# Redesigning a minibinder against a bacterial TPR repeat protein

The starting design is a 64-residue helical minibinder that rests its first and third helices against a bacterial TPR repeat protein.

Target: MSMLRIPAGLLAVALLAGTPAFADMNDSTEAAPSAPDLSRELKTARGQIEQQRYAEAITTLKAAEQKDPTNANVHNWLGYSYRKSGNLDAAFRSYGTALKLDPKHKGAHEYIGEAYLMARQPDKAREHLVALKSICGTGCEEYRDLEQAIAAYKP

Starting binder: MLSPEQEEFLRELREAVAGKSPEEAPRALRRAYRQLQRENPGPLSEEELDGYIEAVVQVLEEQQ

All structures and binding outcomes here come from computational prediction, with nothing measured.

On binder helix 1, Arg14 forms a salt bridge with target Asp68, and Glu15 hydrogen-bonds to target Ser34. On helix 3, Tyr52, Ala55, Val59 and Leu60 cover a patch made of target Pro69, Thr70, Lys100 and Leu101. Binder Glu54 pairs with target Lys100, while binder Gln63 hydrogen-bonds to the backbone of target Glu65.

Every change below is in the binder, and each mutant is built from, and compared with, the best design so far.

## Leu2→Ser/Glu15→Asp

The verdict on Leu2→Ser/Glu15→Asp is greatly improved predicted binding. Leu2 has no stable partner, whereas serine hydrogen-bonds to target Asp102. The shorter Asp15 stays against target Ser34 but moves its hydrogen bond from that residue to the backbone of target Ala35. Either change could be responsible, and both are carried forward.

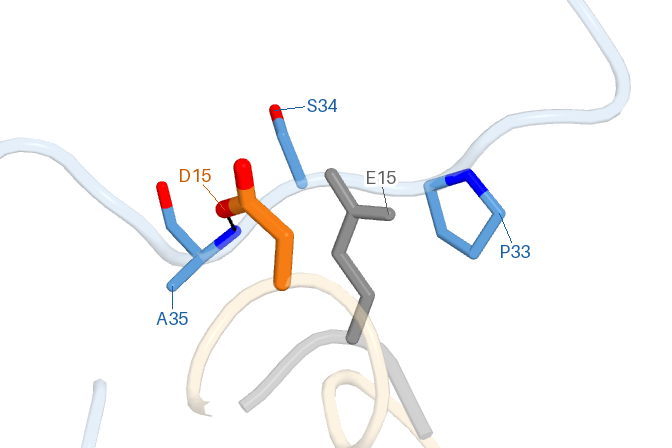
Glu15→Asp beside target Pro33, Ser34 and Ala35, with the old side chain gray, the new one orange and target residues blue. The close-ups each come from a single predicted structure, whose polar contacts are dashed; some don't hold up in repeat predictions, and the text doesn't count them.

## Ser2→Leu/Gln6→Ala

For Ser2→Leu/Gln6→Ala, the computed call is much worse. In the best design so far, Ser2 and Gln6 both hydrogen-bond to target Asp102. Neither replacement side chain can do that, and the mutant has no reliable placement on the target. This acid seems to need a polar partner, so both residues stay.

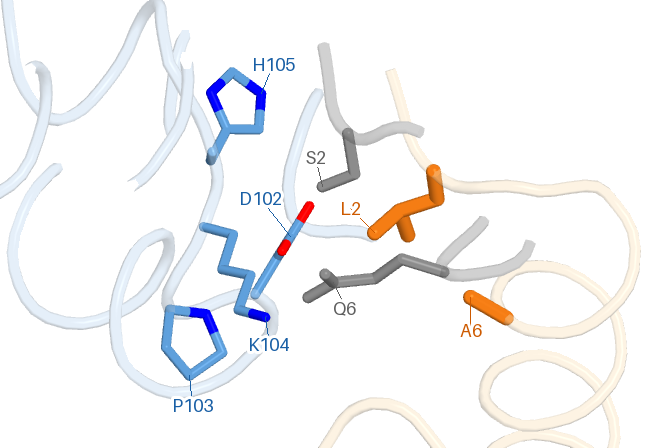
Ser2→Leu/Gln6→Ala near target Asp102, Pro103, Lys104 and His105.

## Gln6→Trp

Per the model, Gln6→Trp probably enhances recognition of the target. Tryptophan keeps the hydrogen bond to target Asp102 and also lies against target Asp102, Pro103 and Lys104. The binder shifts, and its Glu48 leaves target Pro103. An indole offers both an NH donor and a broad face, which plausibly suits a loop with an acid next to a proline. Trp6 is kept.

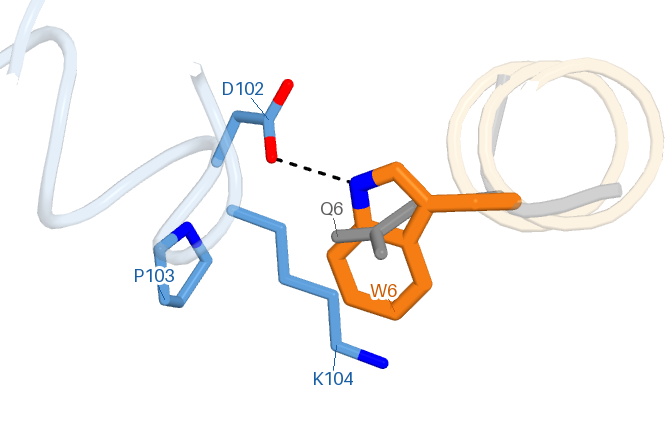
Gln6→Trp with target Asp102, Pro103 and Lys104.

## Arg11→Tyr/Gln58→Leu

With Arg11→Tyr/Gln58→Leu, the binder's predicted hold on the target loosens sharply. Position 11 makes no lasting contact either way, and Leu58 gives up only a faint touch on target Lys100. The binder moves, but these contacts do not explain so large a drop. Neither change is kept.

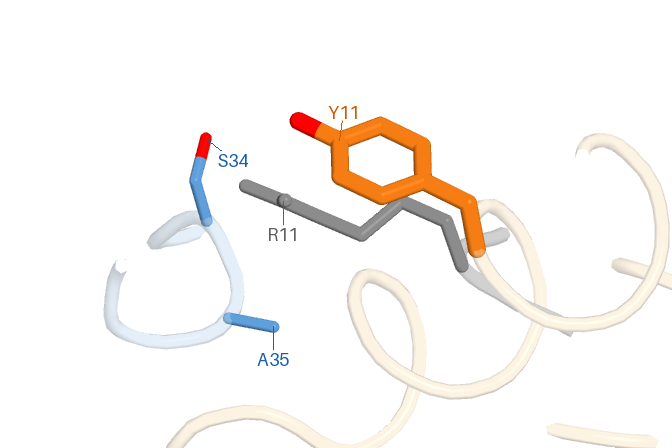
Arg11→Tyr near target Ser34 and Ala35.

## Gln63→Leu

The verdict on Gln63→Leu is severely reduced predicted binding. Gln63 now hydrogen-bonds to the backbone of target Gln66 and leans on target Pro69. Leucine has similar bulk but no amide, and no dependable binding position emerges. The hydrogen bond may pin this end of helix 3, and glutamine stays.

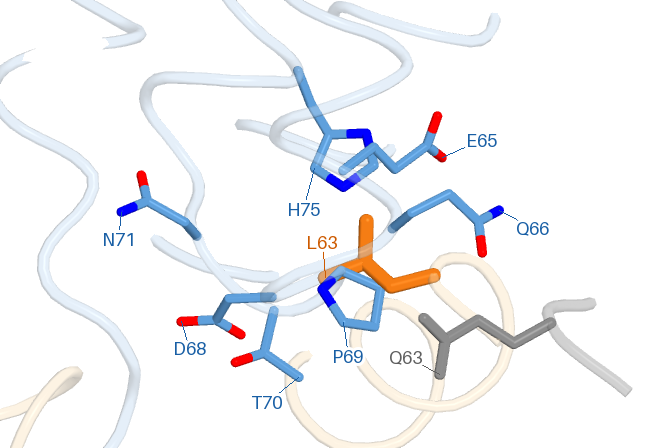
Gln63→Leu, laid onto the earlier design's pose, near target Glu65, Gln66 and Pro69.

## Asp15→Arg/Glu39→Tyr

Asp15→Arg/Glu39→Tyr gets a computed call of much worse. Asp15 sits against target Ser34 and bonds to the Ala35 backbone, while arginine only grazes Ala35. Tyr39 loses glutamate's contact with target Met3, and as the binder shifts, its Ala18 leaves target Ser34. A long cation may be a poor substitute for a short hydrogen-bond acceptor, though the two changes are not separated. Both are dropped.

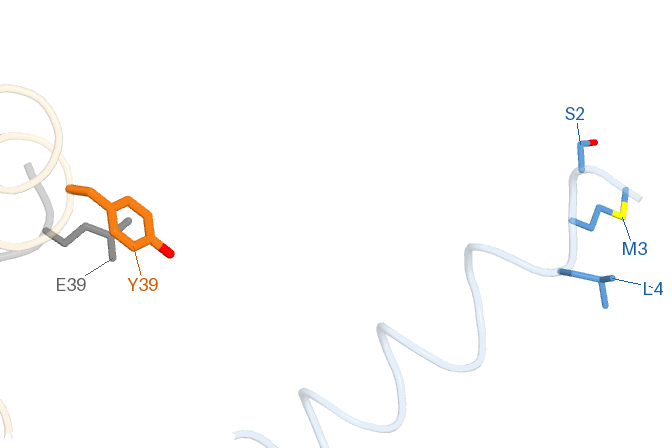
Glu39→Tyr near target Ser2, Met3 and Leu4.

## Val59→Tyr/Gln63→Tyr

Per the model, Val59→Tyr/Gln63→Tyr probably impairs recognition badly. Val59 normally nestles against target Pro69 and Thr70, next to Gln63 and its backbone hydrogen bond. With two tyrosines, the binder cannot be placed with confidence. Crowding is plausible, but losing Gln63 could be enough by itself. The mutant is discarded.

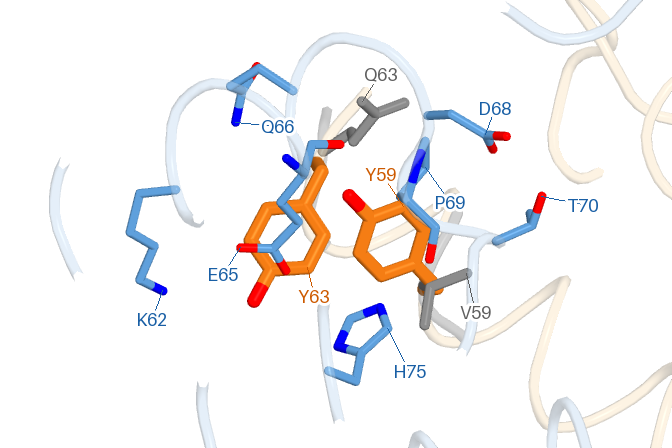
Val59→Tyr/Gln63→Tyr, laid onto the earlier design's pose, near target Gln66, Pro69 and Thr70.

## Val59→Ala

With Val59→Ala, the modelled hold loosens greatly. Alanine still reaches target Pro69 but no longer Thr70, and a new contact between binder Leu60 and target Pro69 does not compensate. Valine's two methyl groups appear to fill this spot well, so it stays.

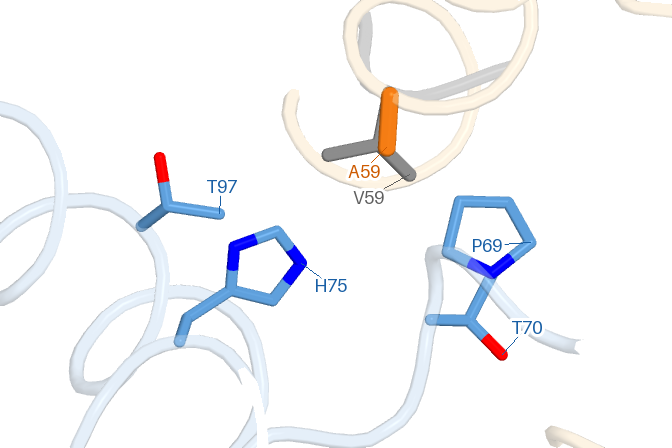
Val59→Ala with target Pro69, Thr70, His75 and Thr97.

## Glu5→Ile/Glu8→Lys

The verdict on Glu5→Ile/Glu8→Lys is much weaker predicted binding. Glu5 brushes target Met1, and Glu8 rests against it and bonds to its backbone. Both contacts vanish and the binder shifts, although its Gln63 gains a bond to the backbone of target Glu65. Removing two acids and adding a base also alters the charge of helix 1, which may matter. Neither change is kept.

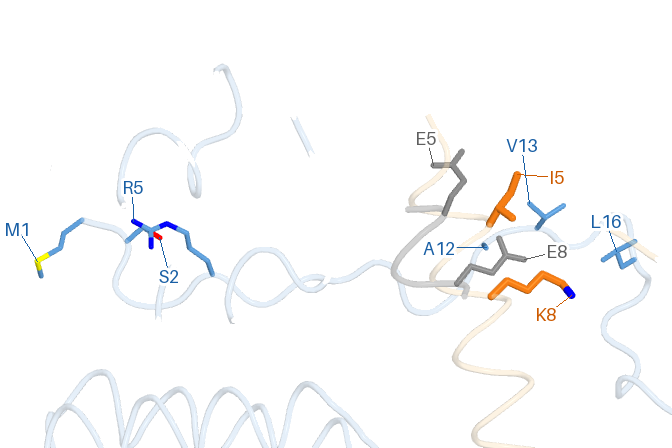
Glu5→Ile/Glu8→Lys near target Met1, Ser2 and Arg5.

## Val56→Ile

For Val56→Ile, the computed call is far worse. Valine contacts target Thr70, and isoleucine reaches target Leu101 as well. However, the binder moves and its Gln63 loses the bond to the backbone of target Gln66. One extra carbon may be enough to push helix 3 out of register. Val56 stays.

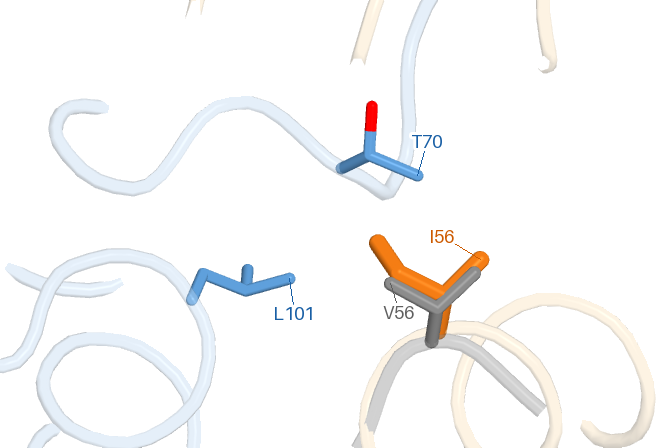
Val56→Ile with target Thr70 and Leu101.

## Glu8→Gln/Glu39→Asp

Per the model, Glu8→Gln/Glu39→Asp probably leaves recognition about intact. The binder shifts, position 8 loses target Met1, and position 39 loses target Met3. Contacts with the target's N-terminus therefore look dispensable, and their loss alone is unlikely to explain the earlier drops involving these positions. With no clear gain, both glutamates stay.

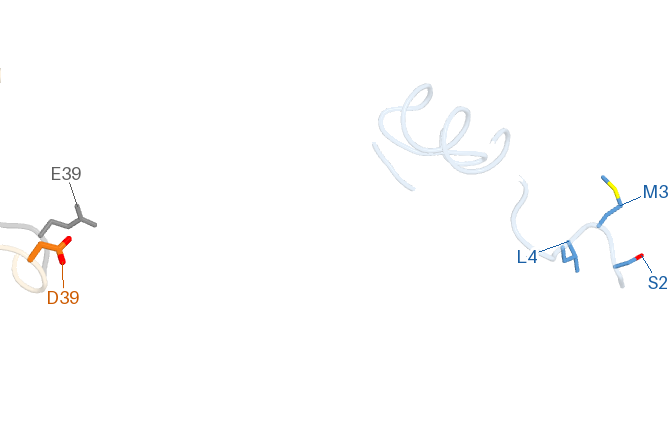
Glu39→Asp near target Ser2, Met3 and Leu4.

## Glu7→Gln/Asn40→Lys

With Glu7→Gln/Asn40→Lys, the predicted hold tightens. Glu7 has no regular partner, but Gln7 hydrogen-bonds to target Asp102 as the binder shifts. Position 40 stays out of contact. Replacing an acid with a neutral donor near another acid is the likelier explanation, although Lys40 could contribute through overall charge. Both changes are carried forward.

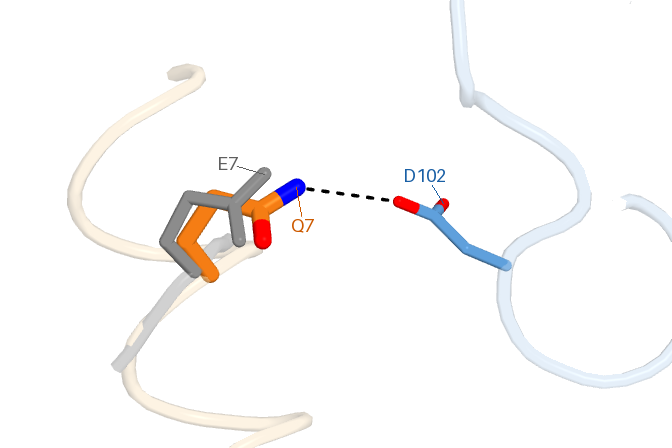
Glu7→Gln with target Asp102.

## Leu10→Phe/Leu60→Ile

The verdict on Leu10→Phe/Leu60→Ile is reduced predicted binding. Phe10 extends leucine's contact from target Asp102 to Pro103, and Ile60 brushes target Thr70 as well as Pro69. Binder Ser2 regains its bond to target Asp102, and binder Leu44 meets target Pro103.

Against that, binder Trp6 and Gln7 both lose their bonds to target Asp102, and binder Gln63 trades its backbone bond for a different one to target Gln66. The added contacts seem to displace better ones, and both leucines stay.

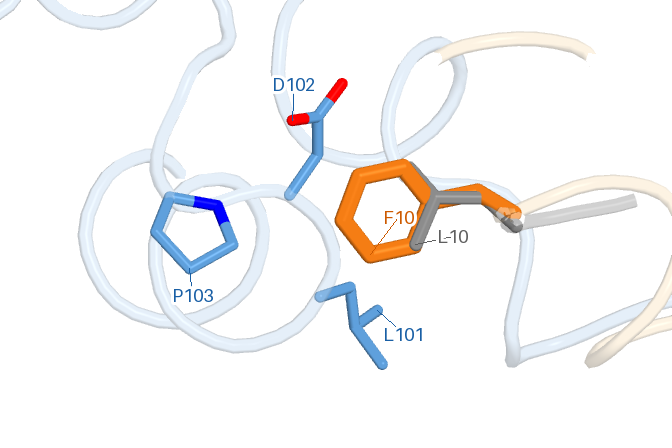
Leu10→Phe with target Leu101, Asp102 and Pro103.

## Ala18→Ile

Ala18→Ile draws a computed call of worse. Alanine only skims target Ser34 and Ala35, while isoleucine presses into the whole Pro33–Pro36 stretch of the target and its Asp68. Meanwhile, binder Gln63 loses its bond to the backbone of target Gln66. Bulk in this binder loop may disturb the seating of helix 3, so alanine stays.

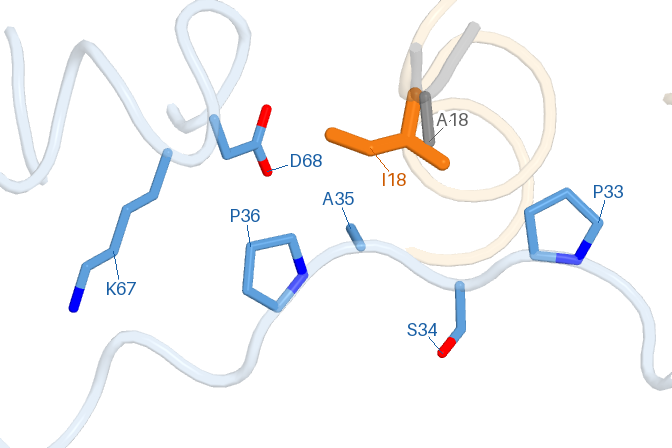
Ala18→Ile with target Pro33, Ser34, Ala35, Pro36 and Asp68.

## Arg14→Thr/Val17→Glu

Per the model, Arg14→Thr/Val17→Glu probably impairs recognition severely. Arg14 forms the salt bridge with target Asp68 and lies along target Thr70 and Asn71, while Val17 lightly touches Thr70. The mutant finds no trustworthy pose. It removes a positive charge and adds a negative one near an acidic site, and either could hurt. It is discarded.

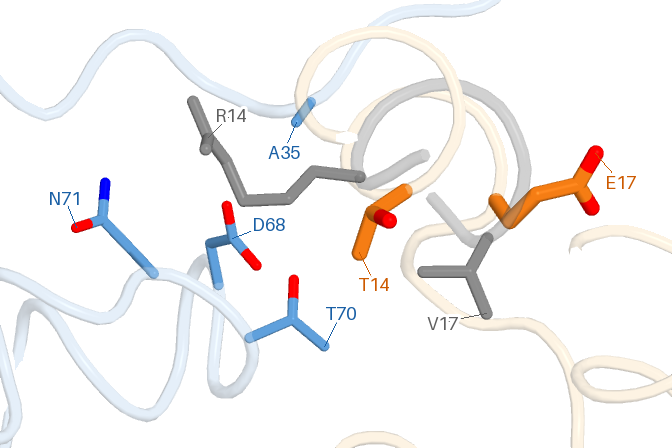
Arg14→Thr/Val17→Glu, laid onto the earlier design's pose, near target Asp68, Thr70 and Asn71.

## Gln63→Leu alongside Gln7 and Lys40

With Gln63→Leu in this newer background, the modelled hold again loosens sharply. The bond to the backbone of target Gln66 and the contact with target Pro69 disappear. The binder adopts a different pose, in which Leu63 has no consistent partner. The bond gained at position 7 apparently cannot make up for this, so Gln63 stays.

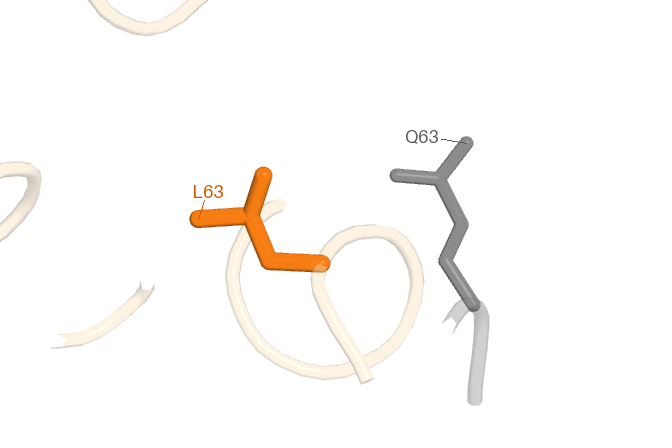
Gln63→Leu, with the old binder laid onto the new pose and no target residue close enough to draw.

## Leu10→Val/Arg11→Lys

The verdict on Leu10→Val/Arg11→Lys is greatly reduced predicted binding. Valine falls short of target Asp102, and position 11 remains out of contact. The binder shifts, breaking its bonds from Gln7 to target Asp102 and from Gln63 to the target Gln66 backbone, and its Arg14 leaves target Asn71.

Leucine may be the size that best seats helix 1. However, both mutants that replace Arg11 do badly, so it may matter too. Neither change is kept.

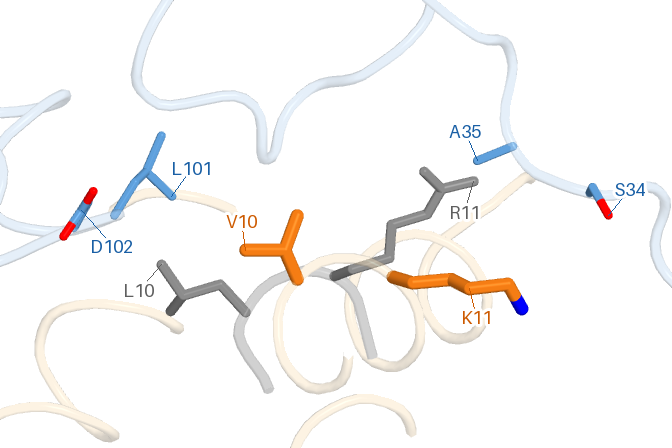
Leu10→Val/Arg11→Lys near target Ser34, Ala35, Leu101 and Asp102.

## Ala55→Leu/Gln63→Met

For Ala55→Leu/Gln63→Met, the computed call is much worse. Leu55 contacts target Lys100 just as alanine does. Met63 rests on target Glu65 and Pro69 but lacks glutamine's backbone bond. The binder shifts, and its Tyr52 leaves target Leu101. This fits the other Gln63 replacements, so the effect of Leu55 alone is unknown. Both changes are dropped.

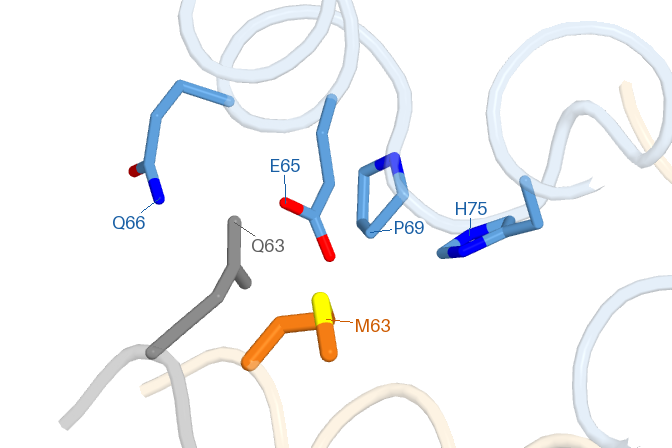
Gln63→Met with target Glu65, Gln66, Pro69 and His75.

## What this target wants from a binder

The best design overall carries Leu2→Ser/Gln6→Trp/Glu7→Gln/Glu15→Asp/Asn40→Lys. It is predicted to bind far better than the start, with a confidently modelled interface.

Final binder: MSSPEWQEFLRELRDAVAGKSPEEAPRALRRAYRQLQREKPGPLSEEELDGYIEAVVQVLEEQQ

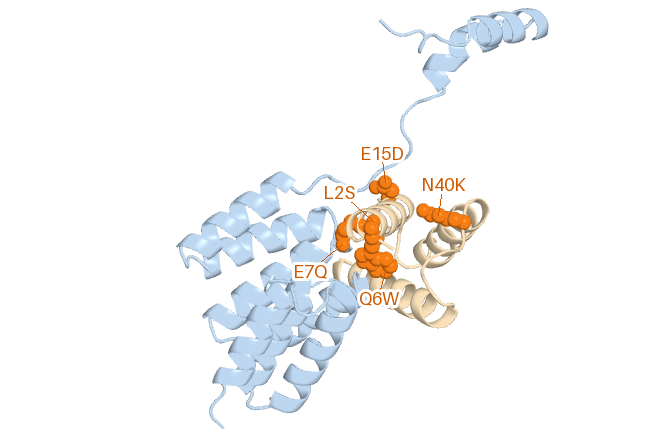
The final complex, with the target pale blue, the binder pale orange and side chains that differ from the start as orange spheres.

On binder helix 1, the predictions favor neutral hydrogen-bond donors around target Asp102. Trp6 supplies one while covering target Pro103 and Lys104, Gln7 supplies another, and the medium-sized Leu10 sits alongside. Further along, they favor keeping the positive Arg14 opposite target Asp68 and the short Asp15 at target Ser34 and Ala35. Apart from Trp6, this evidence comes from paired changes.

On helix 3, they favor a close fit, with Val56 on target Thr70 and Val59 on target Pro69, supported by Tyr52 on target Leu101 and Ala55 on target Lys100. Position 63 does best as glutamine, whose amide reaches the backbone of target Gln66.

The predictions argue against hydrophobic or aromatic replacements for binder Gln63, shrinking Val59, and enlarging Val56 or Ala18. Contacts with the target's N-terminus appear to add little, and extra bulk that displaces the existing hydrogen bonds tends to weaken predicted binding even when it touches more of the target.